A binder for this site on cytosine deaminase from Oxynema faces a mixed chemical problem. Helices, strands and loops place charged side chains beside nonpolar ones, so the binder must cover hydrophobic surface without leaving buried polar groups unpaired.

Target sequence: MVFGSLYPFLAAIEPLPEAEILVVEGWLPDYALEAALAQFDRGNYRQLVTTGLPLARGSYLVEYRDFATLAAATLAAVGADRDRLVAVPGPAVMKDRTYASAVALREWSIATGTEVRAIDLISLGPHTRRSWLLFQLALSEIDVSVGAIAVEPMDYDPQRWWQSSAGVRSVISETIAYLYARFFQGTI

Starting nanobody (VHH): EVQLQASGGGFVQPGGSLRLSCAASGYTFSIFAMGWFRQAPGKEREFVSAIDRYGGEYTYYADSVKGRFTISRDNSKNTVYLQMNSLRAEDTATYYCAPFYGVPYSTSTANYKYWGQGTQVTVSS

The two are predicted to dock like this:
Amino acid sequence: MVFGSLYPFLAAIEPLPEAEILVVEGWLPDYALEAALAQFDRGNYRQLVTTGLPLARGSYLVEYRDFATLAAATLAAVGADRDRLVAVPGPAVMKDRTYASAVALREWSIATGTEVRAIDLISLGPHTRRSWLLFQLALSEIDVSVGAIAVEPMDYDPQRWWQSSAGVRSVISETIAYLYARFFQGTI
Amino acid sequence: EVQLQASGGGFVQPGGSLRLSCAASGYTFSIFAMGWFRQAPGKEREFVSAIDRYGGEYTYYADSVKGRFTISRDNSKNTVYLQMNSLRAEDTATYYCAPFYGVPYSTSTANYKYWGQGTQVTVSS
């Protein structure tokens, strides 16, 4: 049935064996950041990288003014190896925010001279397919392969996503957003 | 191509002052924190100071330079500065600038490739 295959399609789990860097989107909730650290500890990644844009609310009142830096600080607080932890913040943009984060990662690789052939991207549930596409698009300019690892969301049951407003909103909106990115925002 | 041009070094007596500048190009300067690093002959490159991308609200200093050095930046000129006061013989090194990607809890330089030539600072009587 199409409904039974939609969630697994969107919430992709296709890591690359050769991935050298684990990238996690910094807007993810704390439980997903902890899952990213667990993946980092299980794998052979040399760096754990957070991405994210400036906070849209309260940024003047907090020490960490963007999601990348905030997520990196969170990871350090829960035990991540600080010498292998890198925050890559992106610019303040109001649209195409996921793509802007991916471009910032590309710019980081260029600016540091970090030679990377493959990364794994951690994102949350159905958002993963779209983030994966957009990171592939941005990183194709420097010939970097991108794997994907979806973390399971905790605000609805993924196996019964149609039985809650949170699940329906997540799956349907990300399906639409993915199709838009796939066919109108750029080529595959 | 990334280019990092550090300048402003020279010979100075202990207690003296120098102001270093670093012009950056080849990447989007305003979205990255910037750091100063130094390397004495026969030693590993070490962290000196860093400044956030927001124009200096958050600055960081190695303990050995705290209170004596001041980092600043001008995003309109793609330039980071290091004001060095009360210089000591142990401050003698080649000074480099680089995009700084460490969080407040990490000063690792393991992934930096583009260091430029740096600028020599020599503090002696």

All structures and outcomes here came from a structural model, so they are plausible predictions that no experiment has checked. Numbering is sequential along each chain and follows no antibody scheme. Each variant was made from the template, meaning the best design up to that point.

## Variant 1: Gly26

The first mutation was glycine 26 to serine in CDR1. The starting nanobody had no reliable placement on the target, so the glycine's partners were unknown. Serine was predicted to destabilize the complex. The pose stayed uncertain, leaving no contacts to explain why.

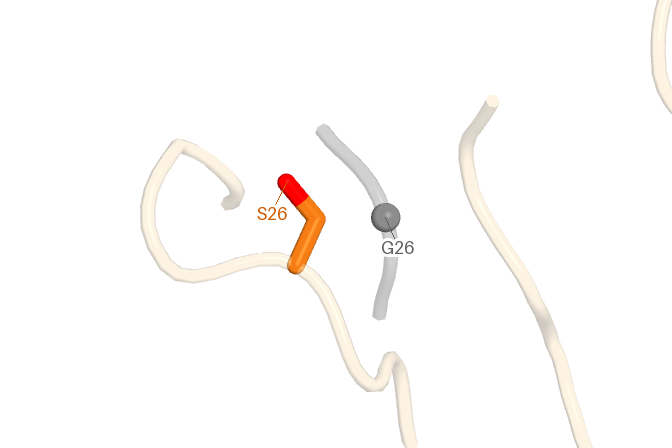
Glycine 26 to serine, with the old binder overlaid on the new pose, the old residue gray and the new orange; target residues, otherwise blue, are too distant to appear. Only one of the repeated predictions is pictured each time, with dashes for its possible hydrogen bonds; the discussion ignores those that don't recur across predictions.

## Variant 2: Val103

In CDR3, valine 103 to isoleucine enlarged a branched side chain with no known partners. The modelled interaction was essentially unchanged and the pose still unresolved, so valine stayed.

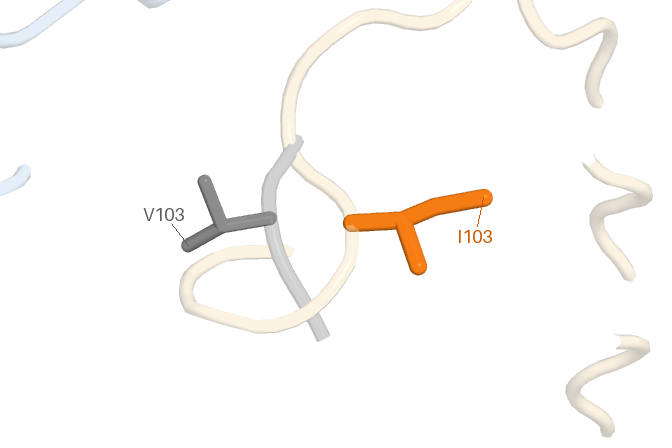
Valine 103 to isoleucine, with the old binder overlaid on the new pose and no target residue within range.

## Variant 3: Tyr54, Ser106 and Lys113

Tyrosine 54 to glutamine in CDR2 came with serine 106 to glutamate and lysine 113 to leucine in CDR3, all without established contacts. The modelled interaction got weaker. The binder had lost a ring and become more negative, but without a dependable pose neither effect could be blamed.

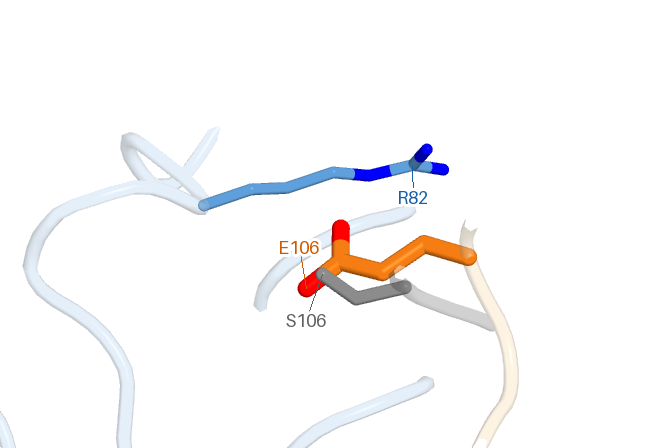
Serine 106 to glutamate near target Arg82, with the old binder overlaid on the new pose.

## Variant 4: Arg53 and Lys113

Arginine 53 to leucine in CDR2 and lysine 113 to leucine traded two positive charges, partners unknown, for hydrocarbon. Together they were predicted to destabilize the complex. No trustworthy contacts emerged to account for this.

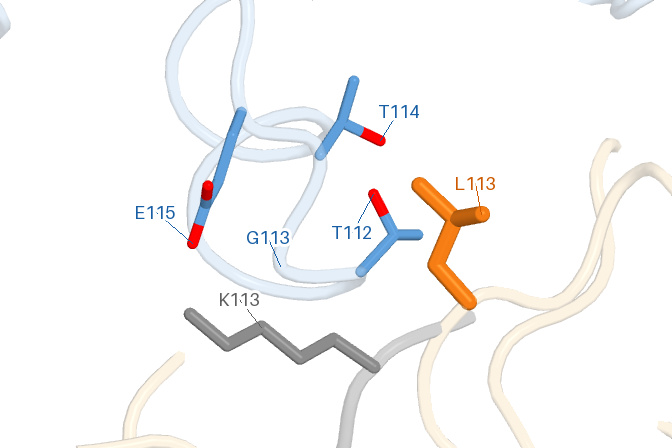
Lysine 113 to leucine beside target Thr112, Gly113, Thr114 and Glu115.

## Variant 5: Tyr101, Val103 and Ser106

The still unplaced CDR3 received tyrosine 101 to phenylalanine, valine 103 to alanine and serine 106 to tyrosine. A weaker modelled interaction resulted. The placement remained doubtful, and the three effects could not be separated.

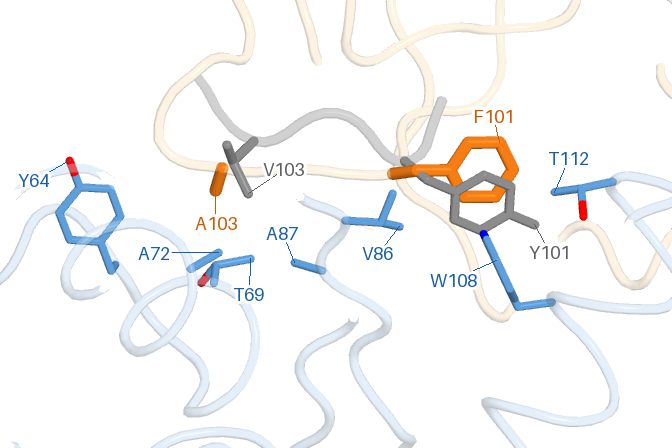
Tyrosine 101 to phenylalanine and valine 103 to alanine, with target residues including Ala72, Val86 and Trp108.

## Variant 6: Tyr101

Tyrosine 101 to aspartate replaced an aromatic ring of unknown role with a short acid. This was predicted to destabilize the complex. Burying a carboxylate can be costly, but the pose was too uncertain to support that explanation.

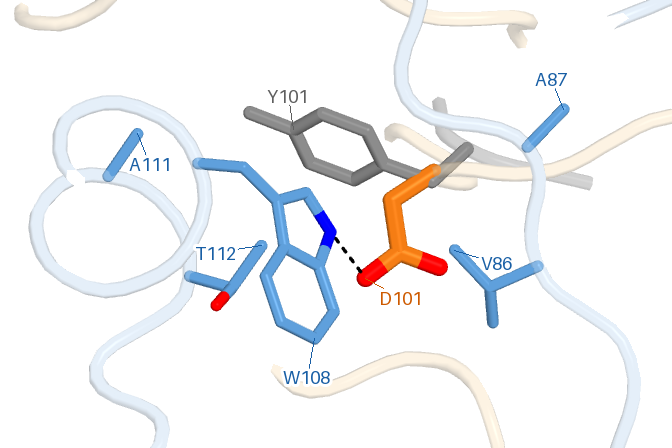
Tyrosine 101 to aspartate with target Val86, Ala87, Trp108, Ala111 and Thr112.

## Variant 7: Tyr105

Tyrosine 105 to glycine removed an entire CDR3 side chain, again with no assigned partners. The modelled interaction held about level, and the binder still lacked a settled position. The mutation was not kept.

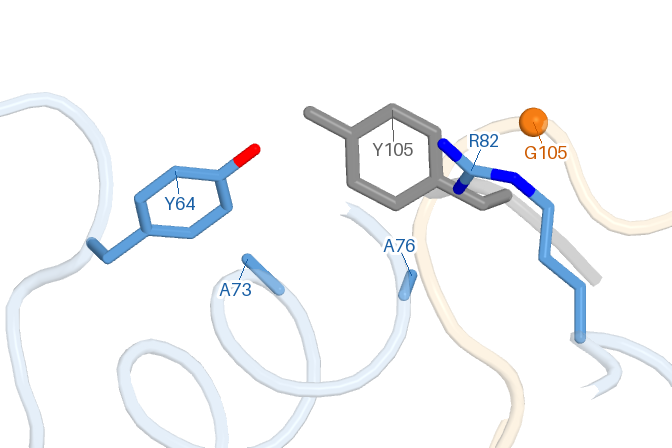
Tyrosine 105 to glycine with target Tyr64, Ala73, Ala76 and Arg82.

## Variant 8: Tyr105 again

Tyrosine 105 to threonine put a small, branched residue at the same position. The complex was predicted to be less stable, with no reliable pose. Since glycine had been tolerated, threonine's own shape or backbone preferences were likelier causes than loss of the ring.

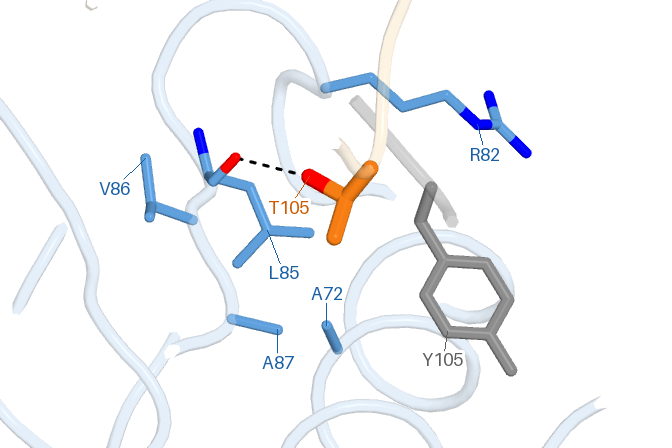
Tyrosine 105 to threonine near target Ala72, Arg82 and Leu85 through Ala87, with the old binder overlaid on the new pose.

## Variant 9: Ile31 and Tyr105

Isoleucine 31 to leucine in CDR1 was paired with tyrosine 105 to glycine, neither original residue having defined contacts. The pair was predicted to stabilize the complex and became the template.

A credible pose now appeared, with Leu31 resting against target Pro91 and Gly105 making no lasting contact. Glycine alone had been neutral, which suggested that leucine mattered, perhaps because its branching fitted the proline ring better. Whether it also needed the glycine was not tested.

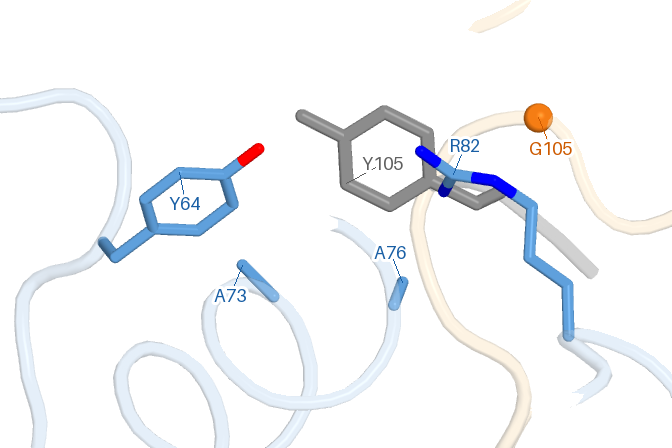
Tyrosine 105 to glycine, shown with target Tyr64, Ala73, Ala76 and Arg82.

## Variant 10: Val103, Asn111 and Lys113

This variant combined valine 103 to tryptophan, asparagine 111 to tyrosine and lysine 113 to glutamine. Val103 had packed against target Ala72 and Arg82, while Asn111 only grazed the surface. Lys113 had hydrogen bonded to the backbone of target Thr112 and Gly113 and formed a salt bridge with Glu115.

The modelled interaction weakened, and the pose became unreliable again. Tryptophan may have been too large for valine's space, although the lost charge or the added tyrosine could also have contributed.

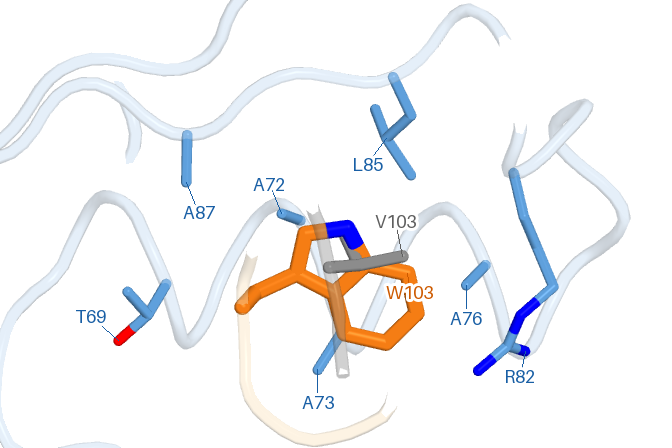
Valine 103 to tryptophan among target residues including Ala72, Ala76, Arg82 and Leu85.

## Variant 11: Tyr58

Tyrosine 58 to lysine altered a CDR2 residue that lay against target Val62, Glu63 and Arg65 and hydrogen bonded to the backbone of the first two. Predicted stability hardly moved, and the template was retained.

Lysine kept only the contact with Glu63, and binder Tyr60 lost its hydrogen bond to that glutamate. Either these contacts contributed little, or a positive charge near Glu63 offset their loss.

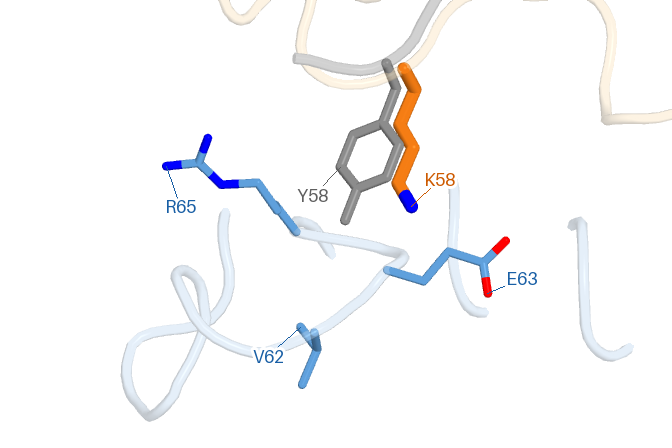
Tyrosine 58 to lysine beside target Val62, Glu63 and Arg65.

## Variant 12: Arg53

Arginine 53 to leucine was now made alone. The arginine had leaned on target Pro89 and hydrogen bonded to the backbone of Gly90. The modelled interaction got stronger, making this the new template.

Leucine kept the Pro89 contact. Neighbouring binder Tyr54 took over the bond to Gly90 and packed against target Pro54 and Asp66, giving up its hydrogen bond to Asp66. Binder Tyr58 and Tyr60 also lost hydrogen bonds. The gain plausibly came from repacking around the prolines. Variant 4 had included this leucine too, but on a different template and without Lys113.

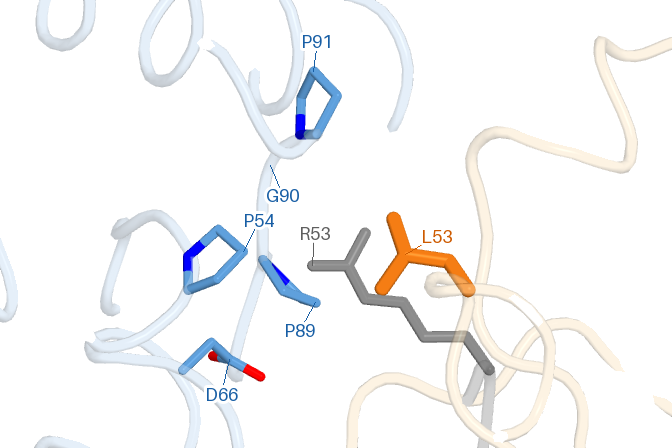
Arginine 53 to leucine with target Pro54, Asp66, Pro89, Gly90 and Pro91.

## Variant 13: Gly55

Glycine 55 to serine changed a CDR2 residue with no persistent target contact. It was predicted to destabilize the complex.

Serine found no partner either. Farther away, binder Ser108 and Ala110 lost contacts with target Asp83, and binder Asn111 its bond to target Gln47, while binder Tyr112 and Tyr114 gained packing. Glycine may have allowed a loop shape that serine disfavored, though the local contacts offered no explanation.

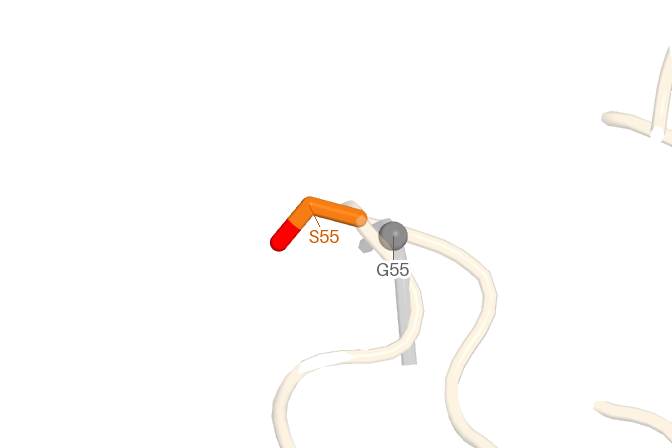
Glycine 55 to serine, with no target residue near enough to draw.

## Variant 14: Leu53, Phe100 and Tyr101

Leucine 53 to arginine, a reversion, accompanied phenylalanine 100 to tryptophan and tyrosine 101 to asparagine. Leu53 had touched target Pro89, and Phe100 had no consistent partner. Tyr101 had packed against target Val86, Trp108 and Thr112, with a backbone-to-backbone hydrogen bond to Ala87.

The modelled interaction became much stronger, and all three mutations entered the template.

The pose shifted. Asn101 kept the Val86 and Ala87 contacts and added a hydrogen bond to the backbone of target Leu85, while Trp100 only brushed target Trp108. Arg53 regained its bond to target Gly90 as binder Tyr54 lost its recently acquired contacts. Binder Val2 now reached target Ile110, binder Thr28 hydrogen bonded to target Glu107, and binder Leu31 touched target Gly90.

A short amide can pair with exposed strand backbone, and removing the ring may have let the binder settle against the nearby helix. No variant isolated these mutations, however, so the credit belonged to the set.

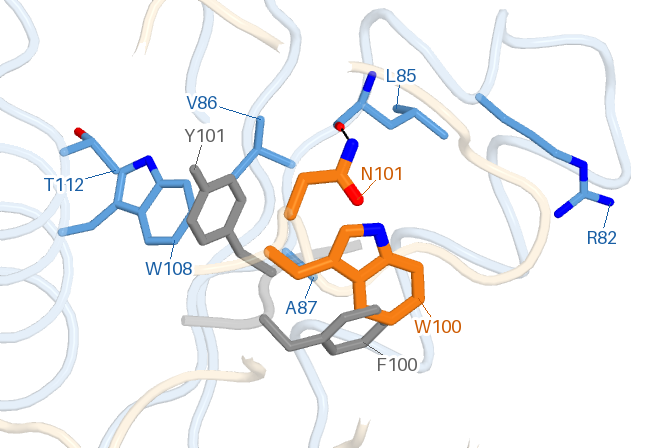
Tyrosine 101 to asparagine and phenylalanine 100 to tryptophan, with target residues including Leu85, Val86, Ala87 and Trp108.

## Variant 15: Gly55, Thr109 and Lys113

Glycine 55 to serine was joined by threonine 109 to proline and lysine 113 to glycine in CDR3. Only Lys113 had steadily engaged the target, bonding backbone to backbone with its Thr112 and touching its Gly113. The combination was predicted to destabilize the complex.

None of the new residues held a target contact. Binder Tyr112 took over the backbone bond, among other new hydrogen bonds, but Leu31 lost packing against target Gly90 and Ala104, and binder Pro99 against target Trp108. All three mutations changed backbone flexibility, so altered loop shapes were a plausible cause.

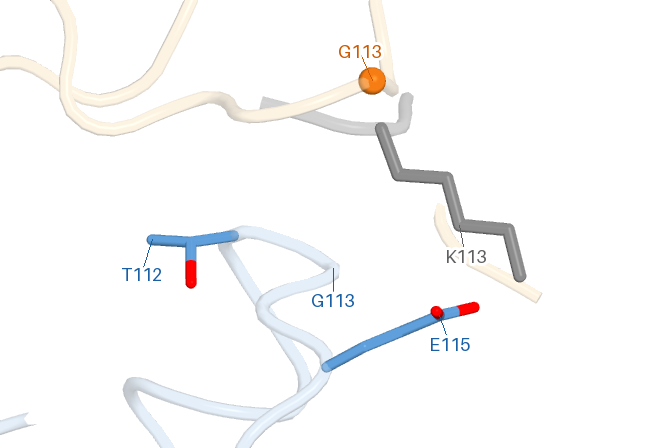
Lysine 113 to glycine near target Thr112, Gly113 and Glu115.

## Variant 16: Lys113

Lysine 113 to glycine alone removed the side chain from the residue contacting target Thr112 and Gly113. The modelled interaction stayed about the same, and the template kept its lysine.

Glycine lost the packing but preserved the backbone hydrogen bond. In this pose, the side chain apparently added little.

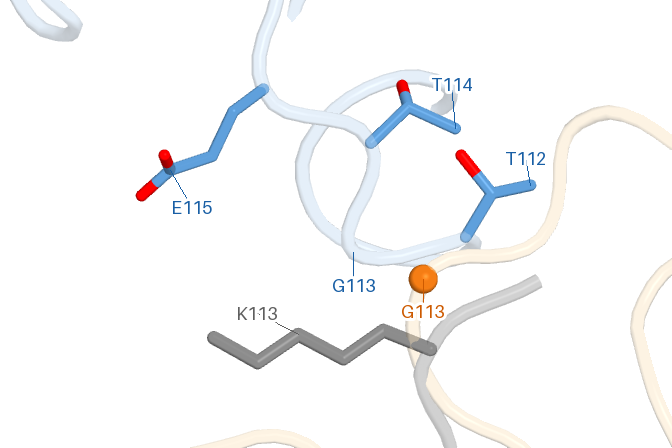
Lysine 113 to glycine alongside target Thr112, Gly113, Thr114 and Glu115.

## Variant 17: Thr109 and Lys113

Threonine 109 to proline was combined with lysine 113 to glycine. The threonine had no regular partner, while the lysine contacted target Thr112 and Gly113. This pair weakened the modelled interaction.

The new glycine kept its backbone bond, and Pro109 made no stable contact. Binder Ser108 exchanged its backbone hydrogen bond to target Asp83 for a side-chain one, while binder Pro99 and Tyr112 lost packing against target Trp108 and Thr112, respectively. Because the glycine alone had been neutral, proline was the likely cause, perhaps by constraining the loop beside Ser108.

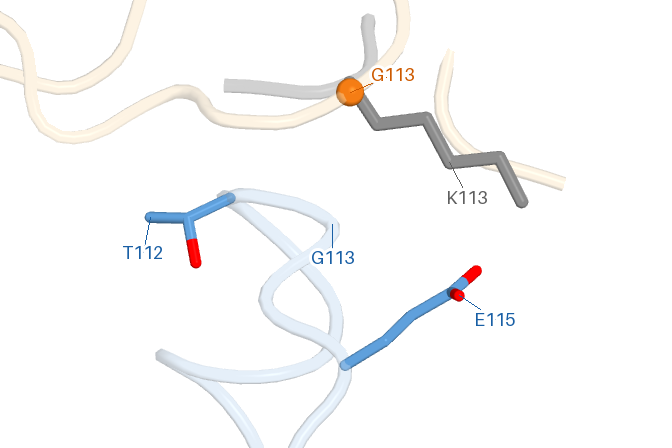
Lysine 113 to glycine with target Thr112, Gly113 and Glu115.

## What this target wants from a binder

The best design was variant 14, predicted to form a far more stable complex than the start. It carried isoleucine 31 to leucine, phenylalanine 100 to tryptophan, tyrosine 101 to asparagine and tyrosine 105 to glycine.

Final sequence: EVQLQASGGGFVQPGGSLRLSCAASGYTFSLFAMGWFRQAPGKEREFVSAIDRYGGEYTYYADSVKGRFTISRDNSKNTVYLQMNSLRAEDTATYYCAPWNGVPGSTSTANYKYWGQGTQVTVSS

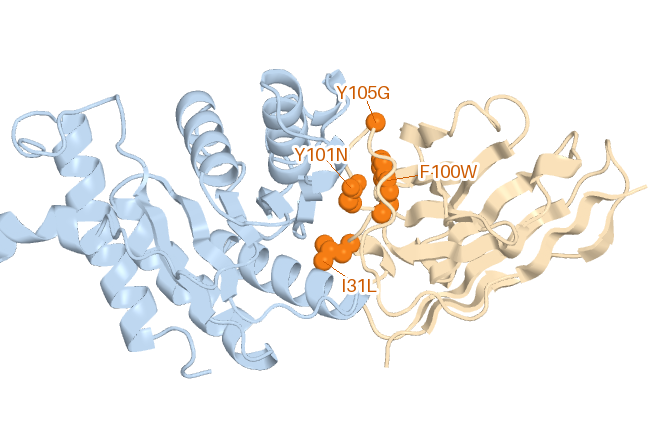
The whole final complex, with the target pale blue, the binder pale orange and side chains differing from the start as orange spheres.

The predictions favored a CDR3 that followed the target strand from Leu85 to Ala87, with a neutral amide at binder position 101, accompanied by Trp100, and a compact hydrophobic residue at 103. Binder Pro104 and Ser106 through Ser108 supplied hydrogen bonds to target Arg82 and Asp83, largely through backbone groups.

Nonpolar and aromatic binder residues, including Val2, Phe32, Pro99 and Tyr114, covered the target helix from Glu107 to Thr112, with binder Thr28 bonding to the glutamate. Leucine at binder position 31, together with Gly105, was favored for meeting target Pro91. Position 53 could reach target Pro89 with leucine or arginine, depending on context, while Tyr58 and the Lys113 side chain each tolerated a substitution.

The predictions argued against serine at binder positions 26 and 55, aspartate at 101, threonine at 105 and probably proline at 109. A bulky residue at 103 was also suspect, though it was tested only alongside other mutations.